The site on this bacterial DUF4124 domain-containing protein poses a mixed chemical problem. Its helical surface carries a strip of leucines bordered by acidic and basic side chains, so a minibinder has to cover the greasy strip while accommodating charges of both signs.

Target sequence: MPERRLAPLLLIALIAPAWGATGELFCCTDPGSGRRICGDTLPPVCRGQAHRIYDKAGNPIKDVPATLTPEQKAAAAAAAEREKQLEEEKRERRRIDQALLSTYATAEDIDMAQAKAENDVKLTIRDATAKITELQKRQRKLAEEAEFYKRKTMPAELDTQLRTVGHEIRLQQELIGLKRKELATISSKYDGDRRRYYELTGRRSNAPVSPPASPSAVR

Starting binder: LLEYMINQFEQMIQIYEQLMKMYEEELRRGGPNSPEILETLREAMERVGEILDEMIRDMKRVMERM

This is the structural model for those sequences.
Amino acid sequence: MPERRLAPLLLIALIAPAWGATGELFCCTDPGSGRRICGDTLPPVCRGQAHRIYDKAGNPIKDVPATLTPEQKAAAAAAAEREKQLEEEKRERRRIDQALLSTYATAEDIDMAQAKAENDVKLTIRDATAKITELQKRQRKLAEEAEFYKRKTMPAELDTQLRTVGHEIRLQQELIGLKRKELATISSKYDGDRRRYYELTGRRSNAPVSPPASPSAVR
Amino acid sequence: LLEYMINQFEQMIQIYEQLMKMYEEELRRGGPNSPEILETLREAMERVGEILDEMIRDMKRVMERM
């Protein structure tokens, strides 16, 4: 005897006091007897079971499936979440591919964009390096002035100048370190974009004399 | 001047924020070199954090002299 429990009963019973004059009929197969059981409201033995609702003329108007077990509900929810995540990943991949193809007309455009991005970062590194050289010269002059105060209390202004020049040098050094990491990221990004661009255009641009529906790759 | 030191601190904070952005972007992108890149960025953020602490101590020292 197949027994499954699904309860739309709560919704129908709660809503239908005004429907008591309609004469809808609720039927299921009694799992204990195997006989069809019907009532003006969902019979207690039909709770959680697959059942059918009929109108007053005897026409079926709704089929209600058996209730899922808690384990079956959890499994269905997990499967739906995995499918949603997979579909979101597919949409994101398509969006990225479309952006890549709309951004670059040729593979050479990728090389030019990479060279421009790398050059801007290299200029920042060069300027920061030159600034460090200038600041180190200033630091040496301040250190020479500080030698006058070896046996005395150093003036607060000189101590502050020494600390601020030291902090500026470290700030420029960290900026250079950041920009060097940015160069590595730029190289990795453009290598990935170039590889993907060839994959996408190779599938589309390698159709030698084939019809539009059946392209074949040609180098 | 304390104002200049506050400006230096704010600039170092911006460097930290940029490092954090690069870390988050690398997590999202992934790739064969991603573990090495992430470790390098984490180490840089730790180093910058230590420098920020030193800058705070120096600013406090200047304030005590005022």

All structures and binding changes here are computed predictions, not experimental observations. Each round makes one mutation in the incumbent, the best binder design so far.

## Round 1: T40E

Thr40, on binder helix 2, rests against target Lys181. What T40E does to predicted binding is strengthen it greatly, and the mutant becomes the incumbent. Glu40 only grazes the lysine in this structure, so the gain probably comes from attraction between opposite charges rather than from packing.

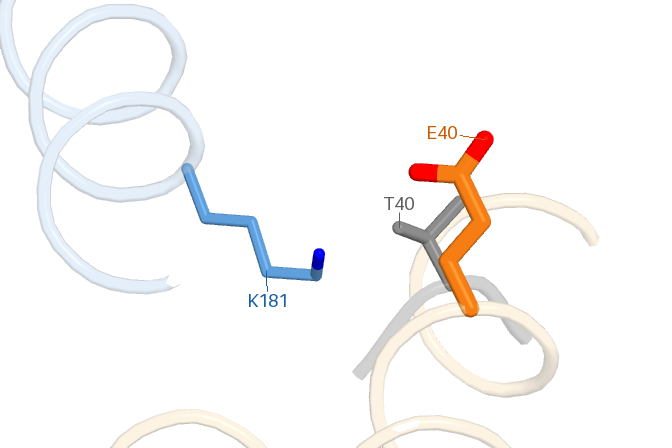
T40E beside target Lys181, with the old side chain gray, the new one orange and the target residue blue. Throughout, dashed lines are the polar contacts of just the one model drawn; the discussion ignores those that don't recur across predictions.

## Round 2: Q8V

Gln8, on binder helix 1, hydrogen-bonds to the target at Glu168 and the backbone of Thr164. Against the incumbent, Q8V is predicted to leave binding about the same, and it is set aside. Val8 lies against Glu168, and elsewhere binder Glu40 forms a salt bridge with target Lys181. New contacts such as these may offset the lost hydrogen bonds.

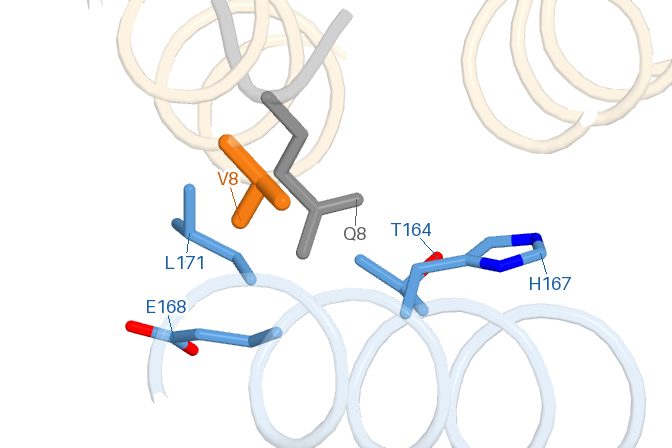
Q8V with target Thr164, His167, Glu168 and Leu171.

## Round 3: R65K

Arg65, at the end of binder helix 2, touches target Ala156 and hydrogen-bonds to Thr160. The R65K mutant should bind much as the incumbent does, so arginine stays. Lys65 keeps the alanine contact without the hydrogen bond, which suggests that this bond contributes little.

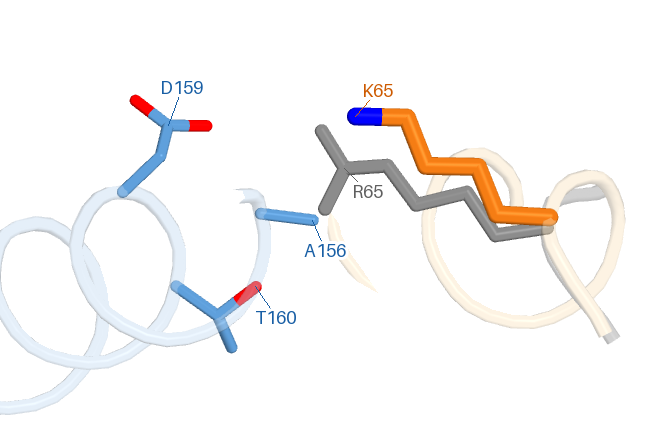
R65K with target Ala156, Asp159 and Thr160.

## Round 4: E40I

Binder Glu40 sits just within reach of target Lys181. Computed affinity following E40I turns out much lower, and glutamate is retained. Ile40 packs against the lysine, as threonine did, but neither carries a charge. Both fall far behind glutamate, which points to charge pairing as the useful chemistry here.

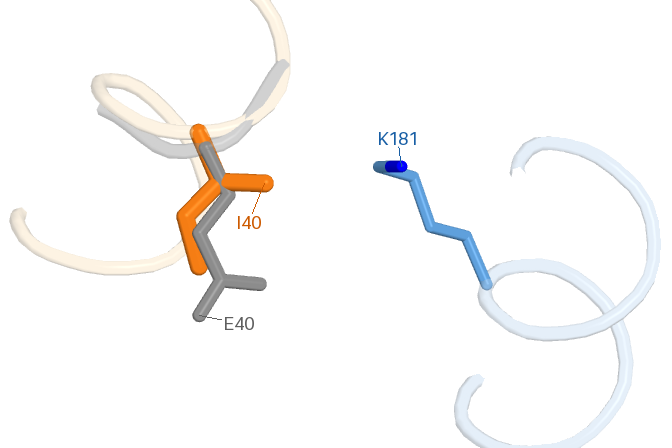
E40I beside target Lys181.

## Round 5: V62S

Val62, late in binder helix 2, brushes target Thr160. With V62S, the binder is likely on par with the incumbent, which stands. Ser62 makes no lasting contact with the target, so the position appears too peripheral for this loss of hydrophobic surface to matter.

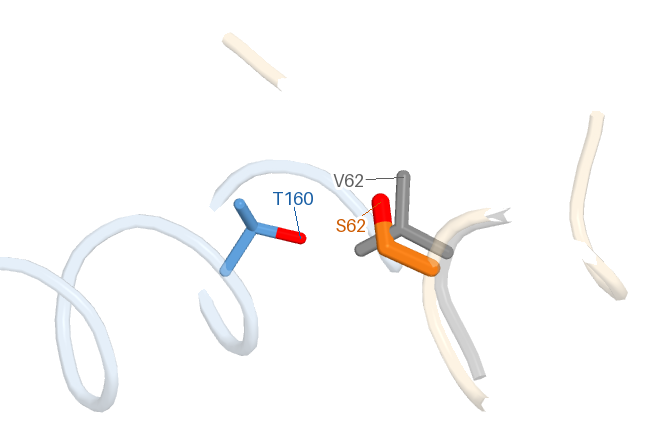
V62S near target Thr160.

## Round 6: Q8H

Binder Gln8 supplies hydrogen bonds to target Glu168 and the Thr164 backbone. The predicted effect of Q8H is to weaken binding sharply, and it is dropped. The mutant cannot be placed reliably on the target, so its contacts offer no explanation. Since valine is tolerated, a poorly fitting imidazole ring is a more plausible cause than the loss of hydrogen bonds alone.

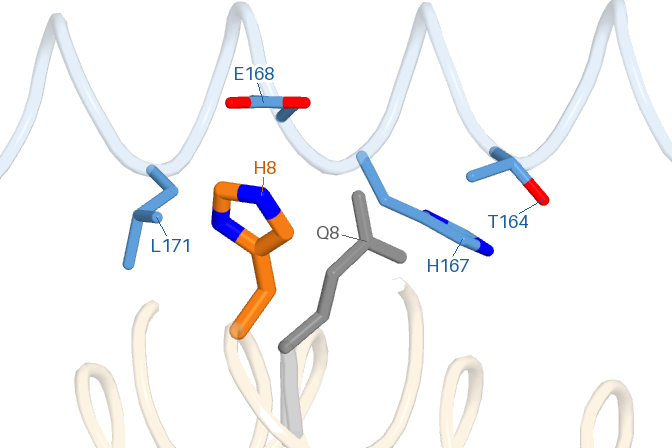
Q8H with target Thr164, His167, Glu168 and Leu171.

## Round 7: Q18E

Gln18, on binder helix 1, leans on target Leu178. Relative to the incumbent, Q18E is predicted to leave affinity essentially unchanged, and it is not kept. Glu18 meets the same leucine, presumably because the two side chains share a similar shape and the same methylene stem.

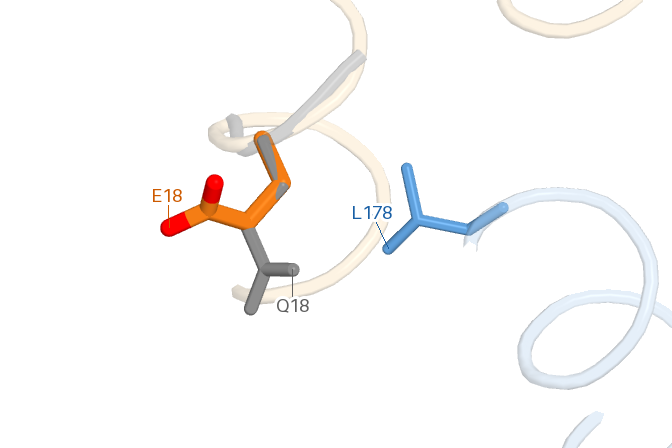
Q18E beside target Leu178.

## Round 8: M22Y

Met22, farther along binder helix 1, lies against target Lys181. The M22Y mutant is expected to bind about as avidly as the incumbent, so methionine remains. Tyr22 contacts target Leu178 instead, while binder Glu40 forms a salt bridge with Lys181. One nonpolar contact seems to substitute for another.

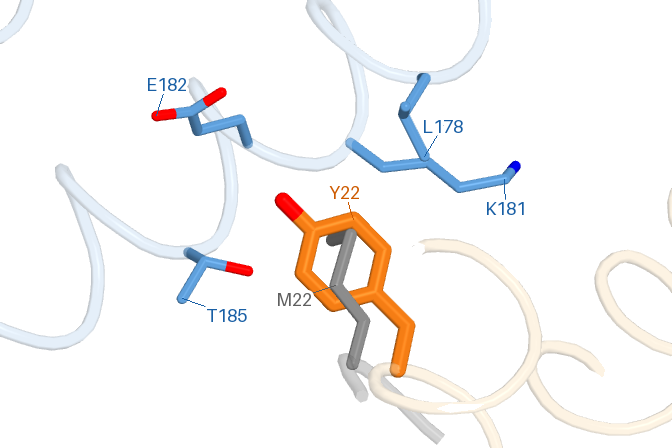
M22Y with target Leu178, Lys181, Glu182 and Thr185.

## Round 9: M22E

The same binder Met22, packed against target Lys181, now becomes an acid. Modelled affinity after M22E comes out far lower, and the mutation is discarded. Glu22 only skims target Leu178, and binder Arg47 loses its packing against target Glu174. A carboxylate is probably costly to place beside a leucine and near target Glu182, even with a lysine close by.

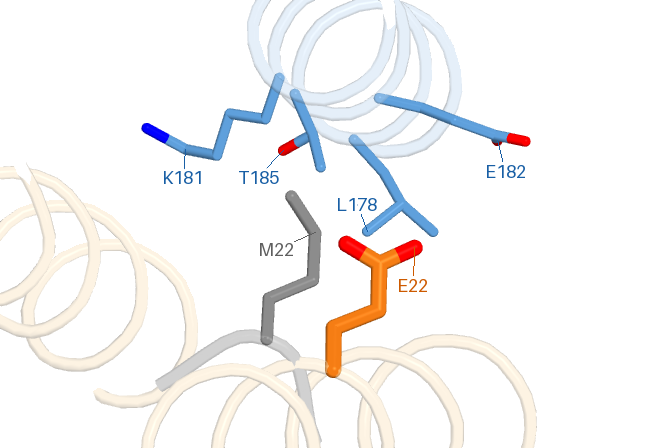
M22E with target Leu178, Lys181, Glu182 and Thr185.

## Round 10: M12G

Met12, midway along binder helix 1, contacts target Leu171 and Glu174. M12G gives what is likely a better binder than the incumbent, and this mutant takes its place.

Gly12 hardly reaches Leu171, but contacts change around it. Binder Gln18 gains a hydrogen bond to target Lys179, binder Met22 reaches target Leu178, and binder Glu40 forms its salt bridge with target Lys181. In exchange, the binder's Gln8, Gln11 and Ile15 lose their contacts with the target's Thr164 backbone, Leu171 and Glu174, respectively. Glycine usually costs helix stability, so the benefit may come from removing bulk and letting the helices settle differently against the target.

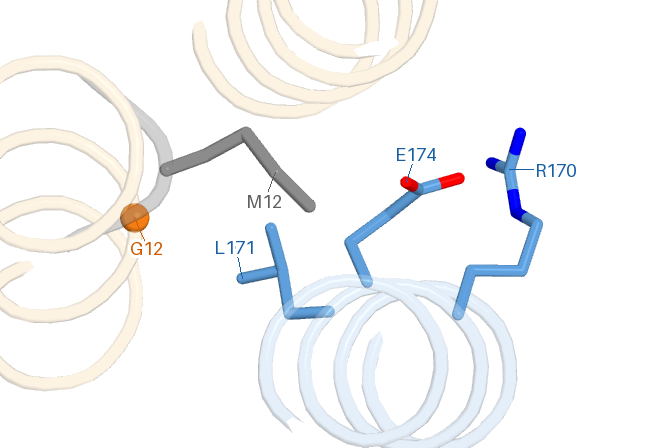
M12G with target Arg170, Leu171 and Glu174.

## Round 11: M22V

In the new incumbent, binder Met22 spans target Leu178, Lys181 and Glu182. What M22V does to computed binding is leave it roughly as is, so it is not adopted. Val22 keeps Leu178 and Glu182 but loses the lysine. Taken with tyrosine and glutamate, this suggests that nonpolar character matters more here than size.

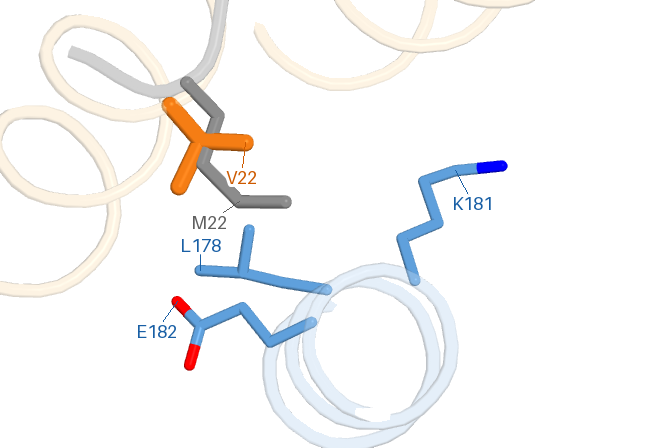
M22V with target Leu178, Lys181 and Glu182.

## Round 12: E54K

Glu54, on binder helix 2, rests on target His167 and forms a salt bridge with Arg170. Set against the incumbent, E54K is predicted to make little difference, and glutamate stays. Lys54 holds the histidine contact and loses the salt bridge. Tolerance of a reversed charge suggests that this ion pair is worth little, perhaps because water screens it.

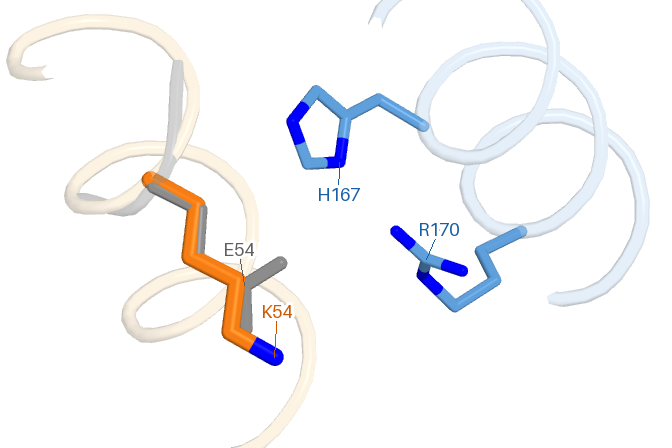
E54K with target His167 and Arg170.

## Round 13: E54M

Binder Glu54, the partner of target His167 and Arg170, is next exchanged for a neutral side chain. The E54M mutant should, by prediction, bind about as well as the incumbent, and it is not carried forward. Met54 still lies against His167, and binder Gln11 picks up a hydrogen bond to target Gln172. All three side chains tried here reach the histidine, which may explain their equivalence.

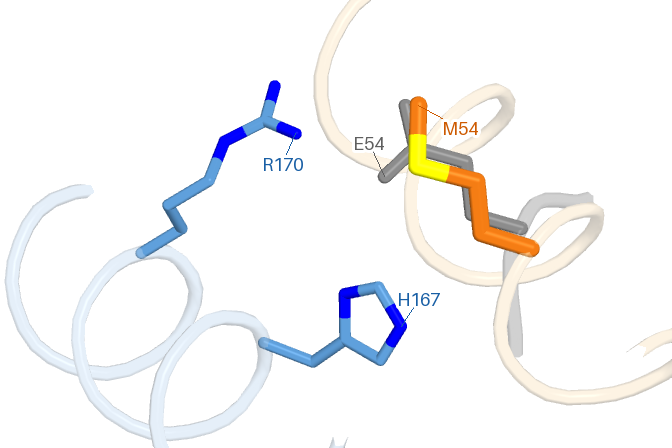
E54M with target His167 and Arg170.

## Round 14: Q11L

Gln11, on binder helix 1, makes only glancing contact with target Gln172. Predicted affinity following Q11L is about unchanged, and the incumbent holds. Leu11 is just as marginal, and binder Gln18 loses its hydrogen bond to target Lys179. The added hydrophobic surface apparently finds little to cover.

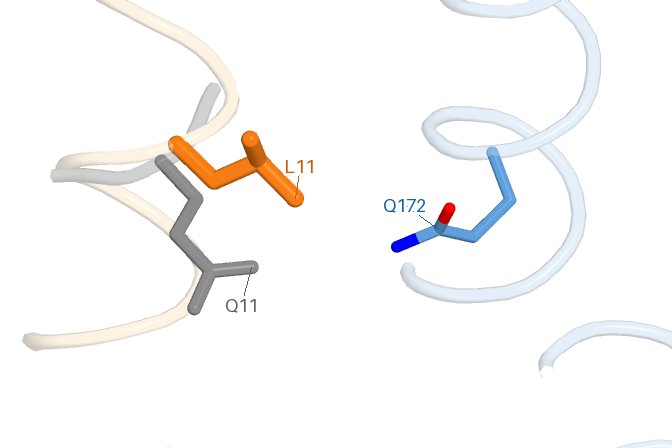
Q11L near target Gln172.

## Round 15: V48L

Val48, on binder helix 2, sits against target Glu174. With V48L, the binder is likely a match for the incumbent, so valine stays. Leu48 lightly touches target Leu171, while binder Gln18 and Ile51 lose their contacts with target Lys179 and His167, respectively. The longer side chain seems to shift the interface without improving the fit.

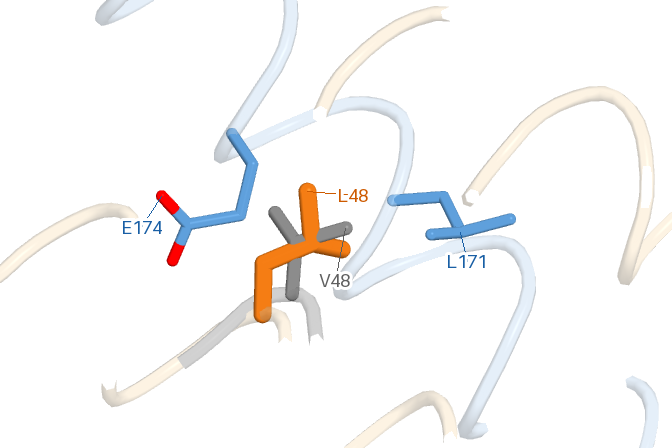
V48L with target Leu171 and Glu174.

## The best design and what the target wants

The best-ranked variant carries T40E and M12G, and it is predicted to bind far better than the start, with a confidently modelled interface.

Final binder: LLEYMINQFEQGIQIYEQLMKMYEEELRRGGPNSPEILEELREAMERVGEILDEMIRDMKRVMERM

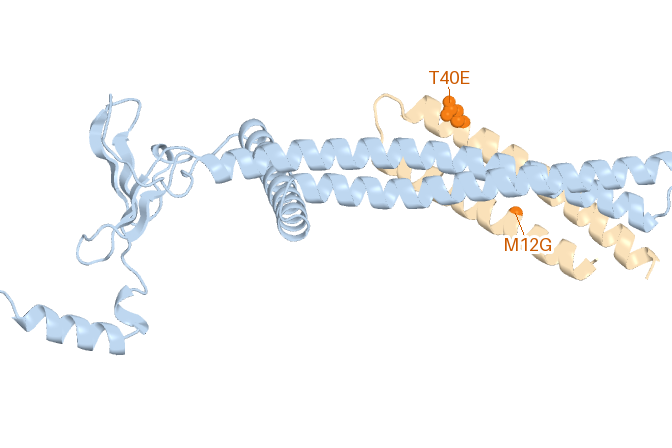
The final complex, with the target pale blue, the binder pale orange and the T40E and M12G positions as orange spheres.

The predictions favor a binder that covers the leucine strip and meets its borders with polar groups. In the final model, the binder's Ile15, Leu19, Met22, Ile51 and Met55 cover the target's Leu171, Leu175 and Leu178. Around them, the binder's Tyr4, Arg47 and Asp58 make polar contacts with the target's Glu168, Glu174 and His167, respectively. Of these binder positions only 22 is varied, so the importance of the others rests on the modelled structure alone.

The clearest predicted preferences in the binder are glutamate at 40, facing target Lys181, and a largely nonpolar side chain at 22, where methionine, tyrosine and valine all serve. Glycine is favored over methionine at 12, though other small residues are untested, and position 8 accepts glutamine or valine. The mutations tried at 11, 18, 48, 54, 62 and 65 make little difference, even when they remove a hydrogen bond or a salt bridge. The predictions argue against threonine or isoleucine at 40, glutamate at 22 and histidine at 8.